Residue replacements in a nanobody against TsaE

The target is the bacterial tRNA threonylcarbamoyladenosine biosynthesis protein TsaE.

Target sequence: MEGEYIVDLEGLKKLAKDLARELKGNEVIFLIGDLGAGKTTFTRFLVEALKPKGEVNVTSPTFAVMNVYPTEKGEVYHADLYRVKNFDFTDFEGSGILIIEWADYLKDLKPDIVVEFEHLDENRRRVRIRRTH

Starting nanobody, numbered sequentially along the chain: QVQLQESGGGLVQAGGSLRLSCAASGNTSGIKAMGWYRQAPGKERELVAGINNVLIANYADSVKGRFTISRDNAKNTVYLQMNSLKPEDTAVYYCAVAVPDPDIEGSNVEYWGQGTQVTVSS

Modelled complex:
């Protein structure tokens, strides 16, 4: 599913479902885009498609850098570096799916998947998905 | 509705230590994050440390190695152990918690304490 997509909200949800089916449970995923471009919404749809264990609330991690969502495909570590610029992800690599918003500040962590979001208008986003290897 | 009660501030000599505590009460079952901010006179409020409900912590660069955040989920209490204090650590320290917003999906509501003064003298 590498490629470029122009989607509304329902299309974004379908894109997240399609990506979830490809995940093995150990990927590092970078979400790149401006505030409000759909990163947290995409994360919510992705976690929902991974079948959470119990009740989860997918929200921005805020000042605590990271939320953890248990799913049938393993742990999802959802990080946001907007408020916390430097964080050591060593203990989390390979332990589950690592989804990082605002990853521009990272020097030593290489993603498996990069998802880029661009605001087109009120209802539409351009989403580019690529694998790095 | 979450209420926060901070304690443990005070005056201390440079190189000394303090431990801050903050107890949350009210509707505490949804608390996902707890943390500490500080504000020195004439400066903007800055994040010092945060900790999530599974005890993963993050720190501002200026306090790494000197400060330790910890959390007791059973008591809904967050702590900040401050060691090797410097005059530039002088500030009002504010406890903060985040809970999911029941009305806006994907969003959080943040609650703040009244603050506790920490003063580090030379």
């Amino acid at each position: 599913m590498e490629g470029e997509y122009i989607v509304d909200l329902e299309g974004l949800k379908k894109l997240a479902k399609d990506l979830a089916r490809e995940l093995k449970g150990n990927e590092v995923i970078f979400l790149i885009g401006d505030l409000g471009a759909g990163k947290t919404t995409f994360t919510r749809f992705l976690v929902e498609a991974l079948k959470p264990k119990g009740e989860v609330n997918v929200t921005s991690p805020t000042f605590a850098v990271m939320n953890v969502y248990p799913t049938e495909k393993g742990e999802v570590y959802h990080a946001d570096l907007y408020r916390v610029k430097n964080f050591d992800f060593t203990d989390f690599e390979g332990s589950g799916i690592l989804i990082i918003e605002w990853a521009d500040y990272l020097k030593d962590l290489k993603p498996d998947i990069v998802v880029e979001f661009e605001h087109l208008d009120e209802n539409r986003r351009r989403v580019r998905i690529r694998r790095t290897h | 509705q979450v209420q926060l009660q901070e304690s443990g501030g005070g005056l201390v000599q440079a190189g000394g230590s303090l431990r801050l505590s903050c107890a949350a009460s009210g509707n505490t079952s949804g608390i996902k994050a707890m943390g500490w901010y500080r504000q020195a006179p004439g400066k903007e409020r800055e994040l010092v440390a945060g900790i999530n409900n599974v005890l993963i912590a993050n720190y501002a660069d200026s306090v790494k190695g000197r400060f330790t955040i910890s959390r007791d989920n059973a008591k809904n209490t967050v702590y900040l152990q401050m060691n090797s204090l410097k005059p530039e650590d002088t500030a009002v320290y504010y406890c903060a918690v985040a809970v999911p917003d029941p009305d806006i999906e994907g969003s959080n509501v943040e609650y703040w304490g009244q603050g506790t003064q920490v003063t580090v003298s030379s």

All structures and binding effects described here come from computer prediction, not from laboratory measurement.

1. The first mutant makes two replacements in the nanobody's CDR2, L55G and A57P. L55 has no lasting target contact, and A57 only grazes target F87. The short version: predicted binding is better than at the start, so this mutant becomes the incumbent. The contacts are unchanged and do not explain the gain, though glycine and proline may favor a suitable loop shape.

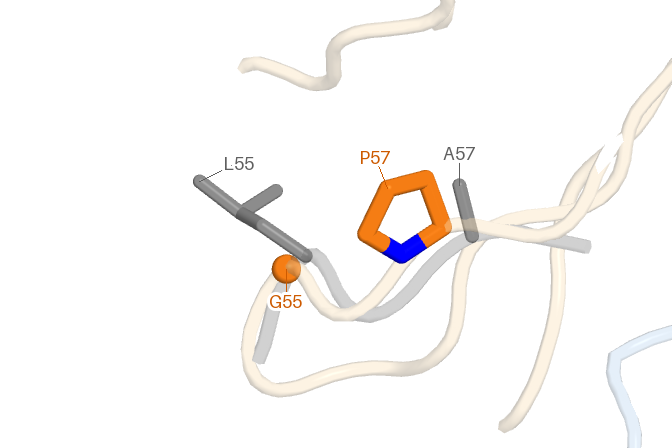
A57P and L55G, with no target residue near enough to draw; close-ups show old side chains in gray, new ones in orange and target residues in blue. Throughout, dashed lines are the polar contacts of just the one model drawn; the text counts only contacts that most of the models share.

2. Next come A98G, S107Y and E110H in CDR3. A98 and E110 rest against target F63, E110 forms a salt bridge with target R83, and S107 brushes target T59. Once these replacements are made, the binder is expected to grip more loosely than the incumbent. H110 keeps the packing and hydrogen-bonds to target T62, but the salt bridge disappears, while G98 and Y107 only skim target F63 and G36, respectively. Lost charge pairing and thinner packing may both contribute.

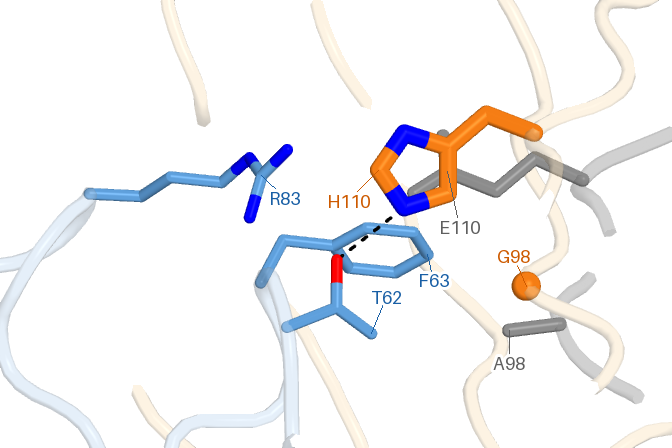
E110H and A98G beside target T62, F63 and R83.

3. G106V replaces a CDR3 glycine whose backbone hydrogen-bonds to that of target S60. Predicted binding improves, and the replacement is carried forward. Valine keeps that bond and settles against target T40 and R44, although binder E105 stops packing against the arginine. The branched side chain probably covers helix surface that glycine cannot reach.

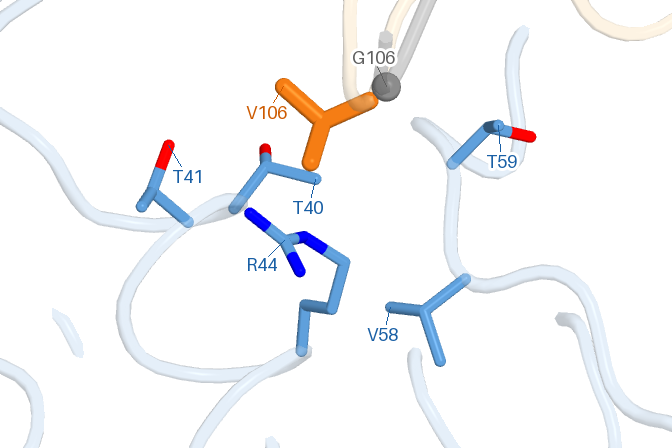
G106V beside target T40, T41 and R44.

4. This mutant pairs K32L in CDR1 with N58Y in CDR2. K32 hydrogen-bonds to target T59, while N58 bonds to the backbone of target F63 and lies against A64, V65 and F87. The mutant's computed affinity decreases. Y58 meets target V65, V84 and F87, but both hydrogen bonds vanish, suggesting that hydrophobic contact is a poor substitute for them.

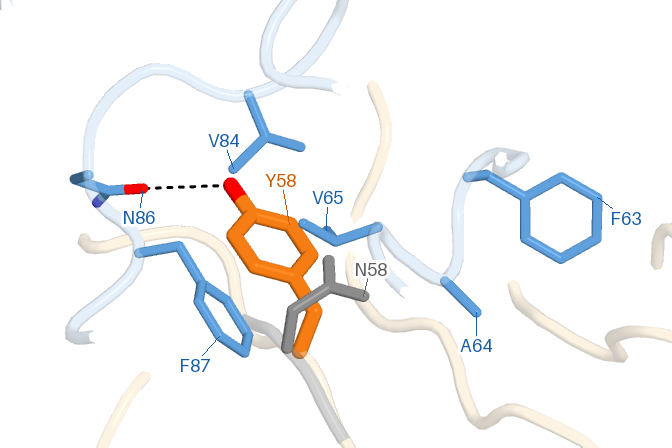
N58Y among target F63, V65, V84 and F87.

5. P57A, A98S and V106S alter binder residues that respectively graze target F87, rest on F63, and contact T40, R44 and S60. In short, binding is predicted to be worse. A57 and S98 keep similar contacts, while S106 touches target T40 and hydrogen-bonds to R44 but loses the backbone bond to S60. That loss may matter, as may removing the proline.

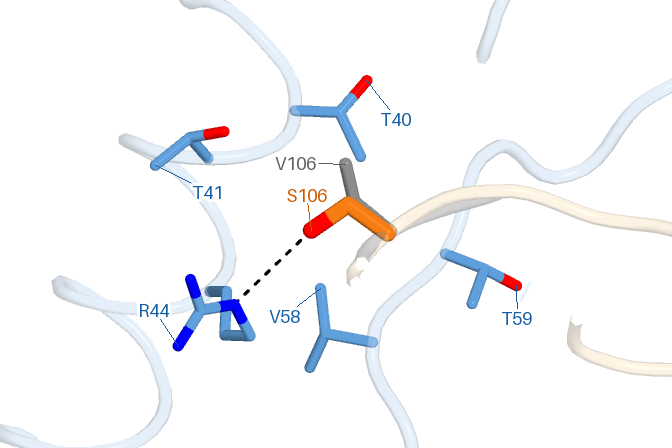
V106S beside target T40, T41 and R44.

6. K32S and the CDR2 replacement N52Y change residues that hydrogen-bond to target T59 and the M66 backbone, respectively. With both in place, the binder is predicted to hold far more loosely than the incumbent. No reliable bound arrangement emerges, so new contacts cannot be assigned. Disrupting two polar anchors together is a plausible cause.

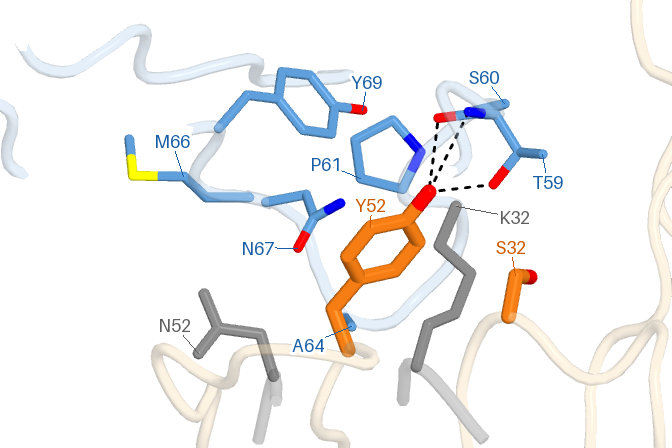
N52Y and K32S near target T59, M66 and N67.

7. T28V, N53D and A96P span all three CDRs. T28 and N53 make no persistent target contact, and A96 lies against target F63. Modelled binding improves, making this mutant the incumbent. P96 meets the same ring, and V28 and D53 remain unengaged, so the contacts neither explain the gain nor single out a replacement.

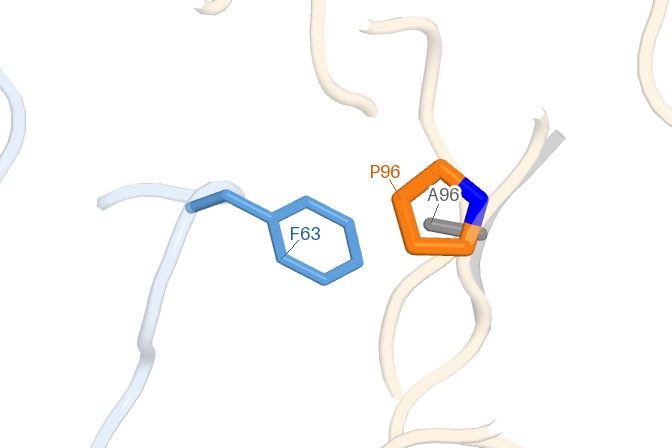
A96P beside target F63.

8. The next mutant combines A33G in CDR1 with N58T and P96F. A33 and P96 contact target F63, and N58 hydrogen-bonds to the target backbone at F63 and A64. Predicted affinity falls sharply. T58 loses those bonds, and although binder F96 and W112 meet target F63, binder positions 33, 47 and 98 no longer pack there. The snug fit around that ring appears to be disturbed.

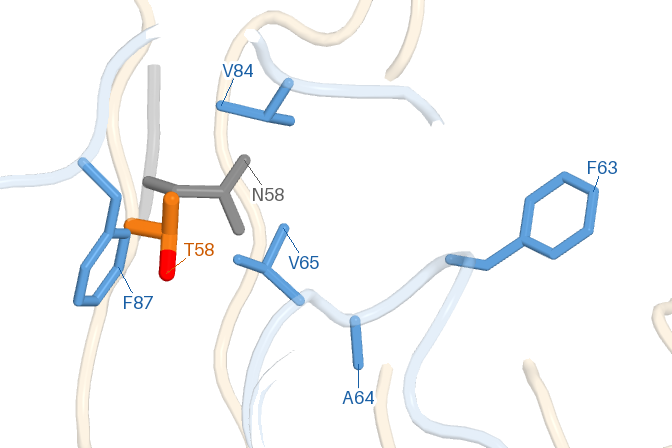
N58T among target F63, A64, V65 and F87.

9. K32R comes with P100Q in CDR3. K32 hydrogen-bonds to target T59 and the N57 backbone, and P100 leans on the same two residues. The short version: predicted binding is weaker than the incumbent's. R32 and Q100 reproduce these contacts, which leaves the decline unexplained.

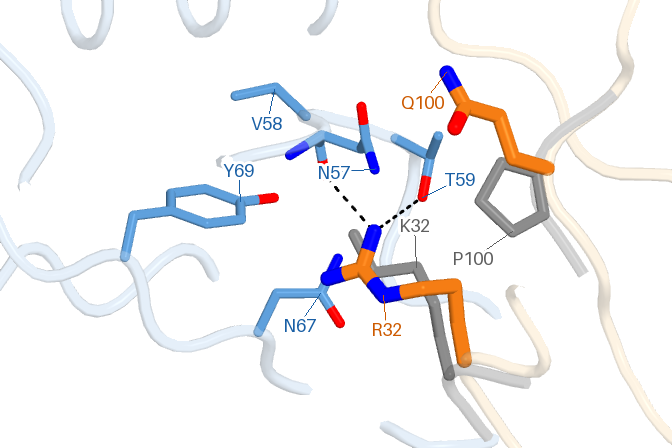
K32R and P100Q near target N57, V58 and T59.

10. M34L changes a CDR1 residue that scarcely reaches target F63. Once it is made, the expected grip is much looser than the incumbent's. L34 is equally peripheral, yet hydrogen bonds disappear between binder K32 and target T59, and between binder D61 and target N86. Methionine may support the binding loops from within the fold.

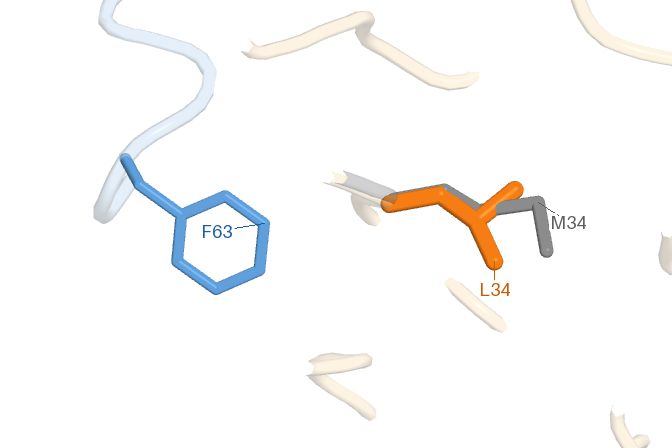
M34L beside target F63.

11. V97W enlarges a CDR3 residue in only glancing contact with target F63. Predicted binding deteriorates severely, and the mutant cannot be placed on the target with confidence. Tryptophan may be too bulky for the base of this loop.

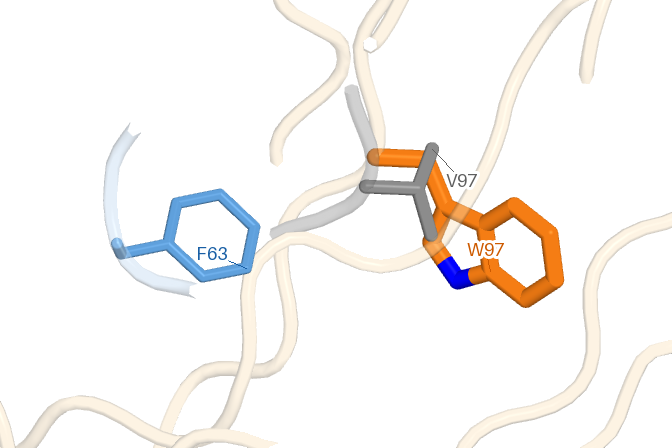
V97W near target F63, with the mutant laid onto the incumbent's pose.

12. N58V and V106D replace the binder's link to the target backbone at F63 and A64, and its valine contacting target T40, R44 and S60. Computed affinity drops steeply. V58 still touches target V65 and F87 but forms no hydrogen bonds. D106 keeps target T40 and bonds to T41, giving up R44 and S60. Lost bonds to the target backbone at both sites probably contribute.

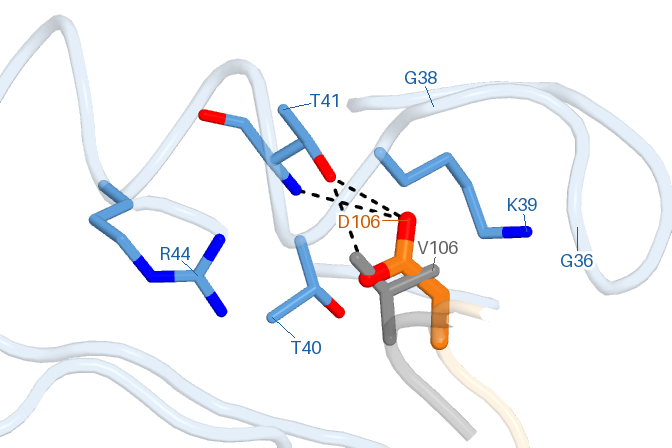
V106D near target T40, T41 and R44, with the incumbent laid onto the mutant's pose.

13. N108Y replaces a CDR3 asparagine that hydrogen-bonds to target T59 and the S60 backbone and sits against T62. In brief, binding is expected to be worse. Y108 touches target S60 and T62 and bonds to R83, but both original bonds go, as do those from binder K32 to target T59 and binder V106 to target S60. The large ring seems to unsettle a shared polar network.

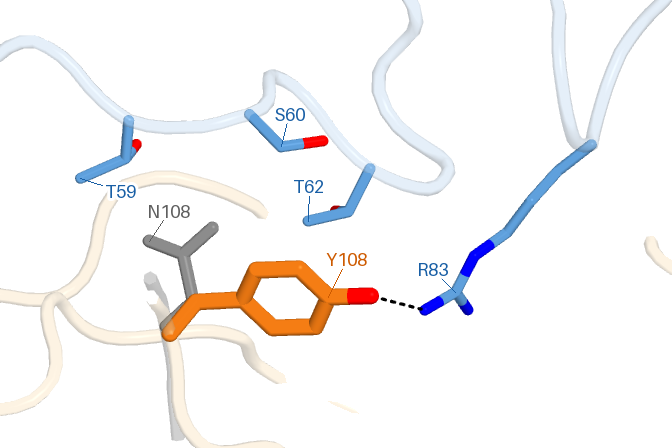
N108Y among target T59, S60, T62 and R83.

14. N52I and P96Y change binder residues that bond to the target M66 backbone and press on target F63, respectively. With these replacements, the binder is predicted to grip far more weakly. Its position is too uncertain to read contacts from, but isoleucine's side chain cannot hydrogen-bond, and tyrosine may crowd position 96.

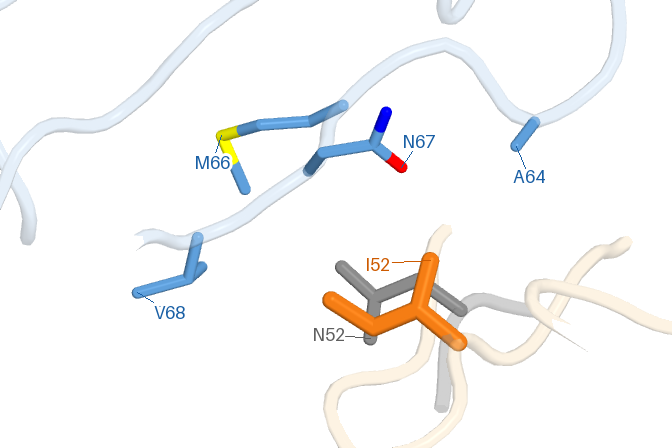
N52I near target A64, M66, N67 and V68.

15. K32Y accompanies V106D. K32 bonds to target N57 and T59, while V106 engages target T40, R44 and S60. Modelled binding deteriorates greatly. Y32 spreads over target T59, P61 and T62 and bonds to the S60 backbone, while binder N108 loses its contacts in that stretch. D106 gains a salt bridge to target R44 but loses the S60 bond. The new interactions apparently cannot make up for the displaced network.

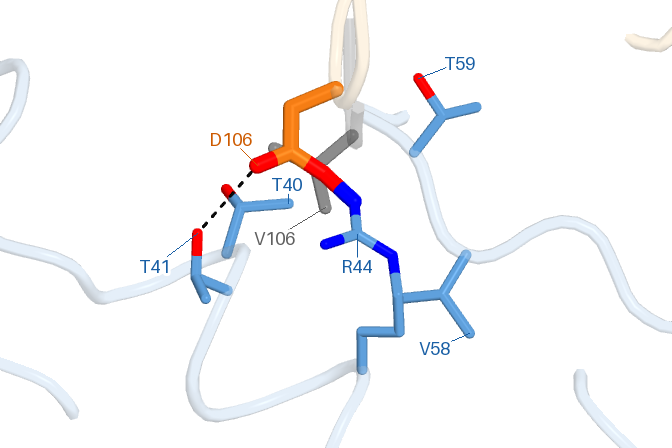
V106D beside target T40, T41 and R44.

16. P100G, V106G and E110D all shrink CDR3 side chains. P100 contacts target N57 and T59, V106 meets target T40, R44 and S60, and E110 engages target F63 and R83. The mutant's predicted affinity decreases sharply. D110 retains its partners, but neither glycine holds a steady contact, the binder shifts, and its K32 loses both hydrogen bonds. Less packing and a floppier loop are plausible causes.

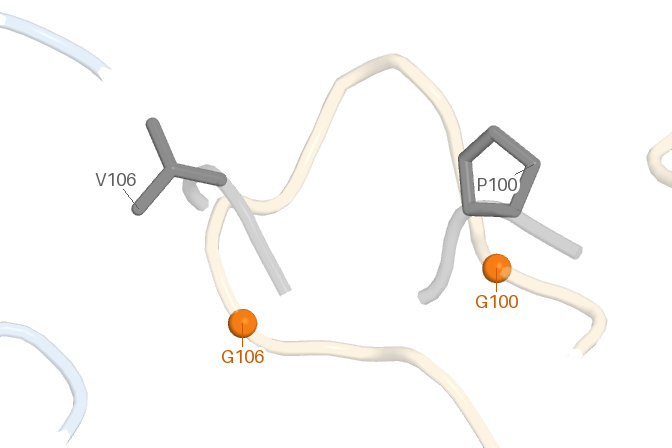
V106G and P100G, with the incumbent laid onto the mutant's pose and no target residue near enough to draw.

The best design overall is mutant 7, carrying T28V, N53D, L55G, A57P, A96P and G106V. It is predicted to bind far better than the start, with a confidently modelled interface.

Final sequence: QVQLQESGGGLVQAGGSLRLSCAASGNVSGIKAMGWYRQAPGKERELVAGINDVGIPNYADSVKGRFTISRDNAKNTVYLQMNSLKPEDTAVYYCPVAVPDPDIEVSNVEYWGQGTQVTVSS

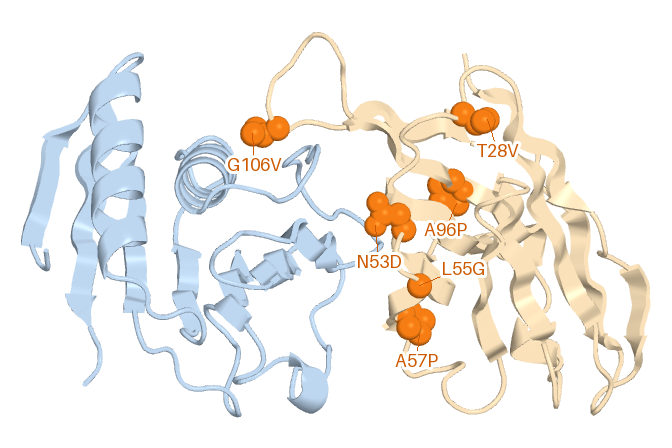
The final complex, with the target pale blue, the binder pale orange and side chains that differ from the start as orange spheres.

The predictions favor a binder that surrounds target F63 with compact side chains at 33, 96 and 98, backed by framework Y37 and L47. They also favor valine at 106, the only gain traced to a single replacement, which covers target T40 and R44 while keeping the backbone bond to S60. Binder G55 and P57 are supported only as a pair, and V28, D53 and P96 only as a trio.

Around this core, the favored design keeps binder asparagines 52, 58 and 108 for hydrogen bonds to the target backbone, and K32 and P100 against target N57 and T59. Its glutamates at 105 and 110 pair with target R44 and R83, respectively.

The predictions argue directly against M34L, V97W and N108Y, the first two showing that residues with little target contact can still matter. Combined mutants also caution against aromatics at binder position 96, serine or aspartate at 106, extra glycines in CDR3, and trading polar anchors for hydrophobic bulk.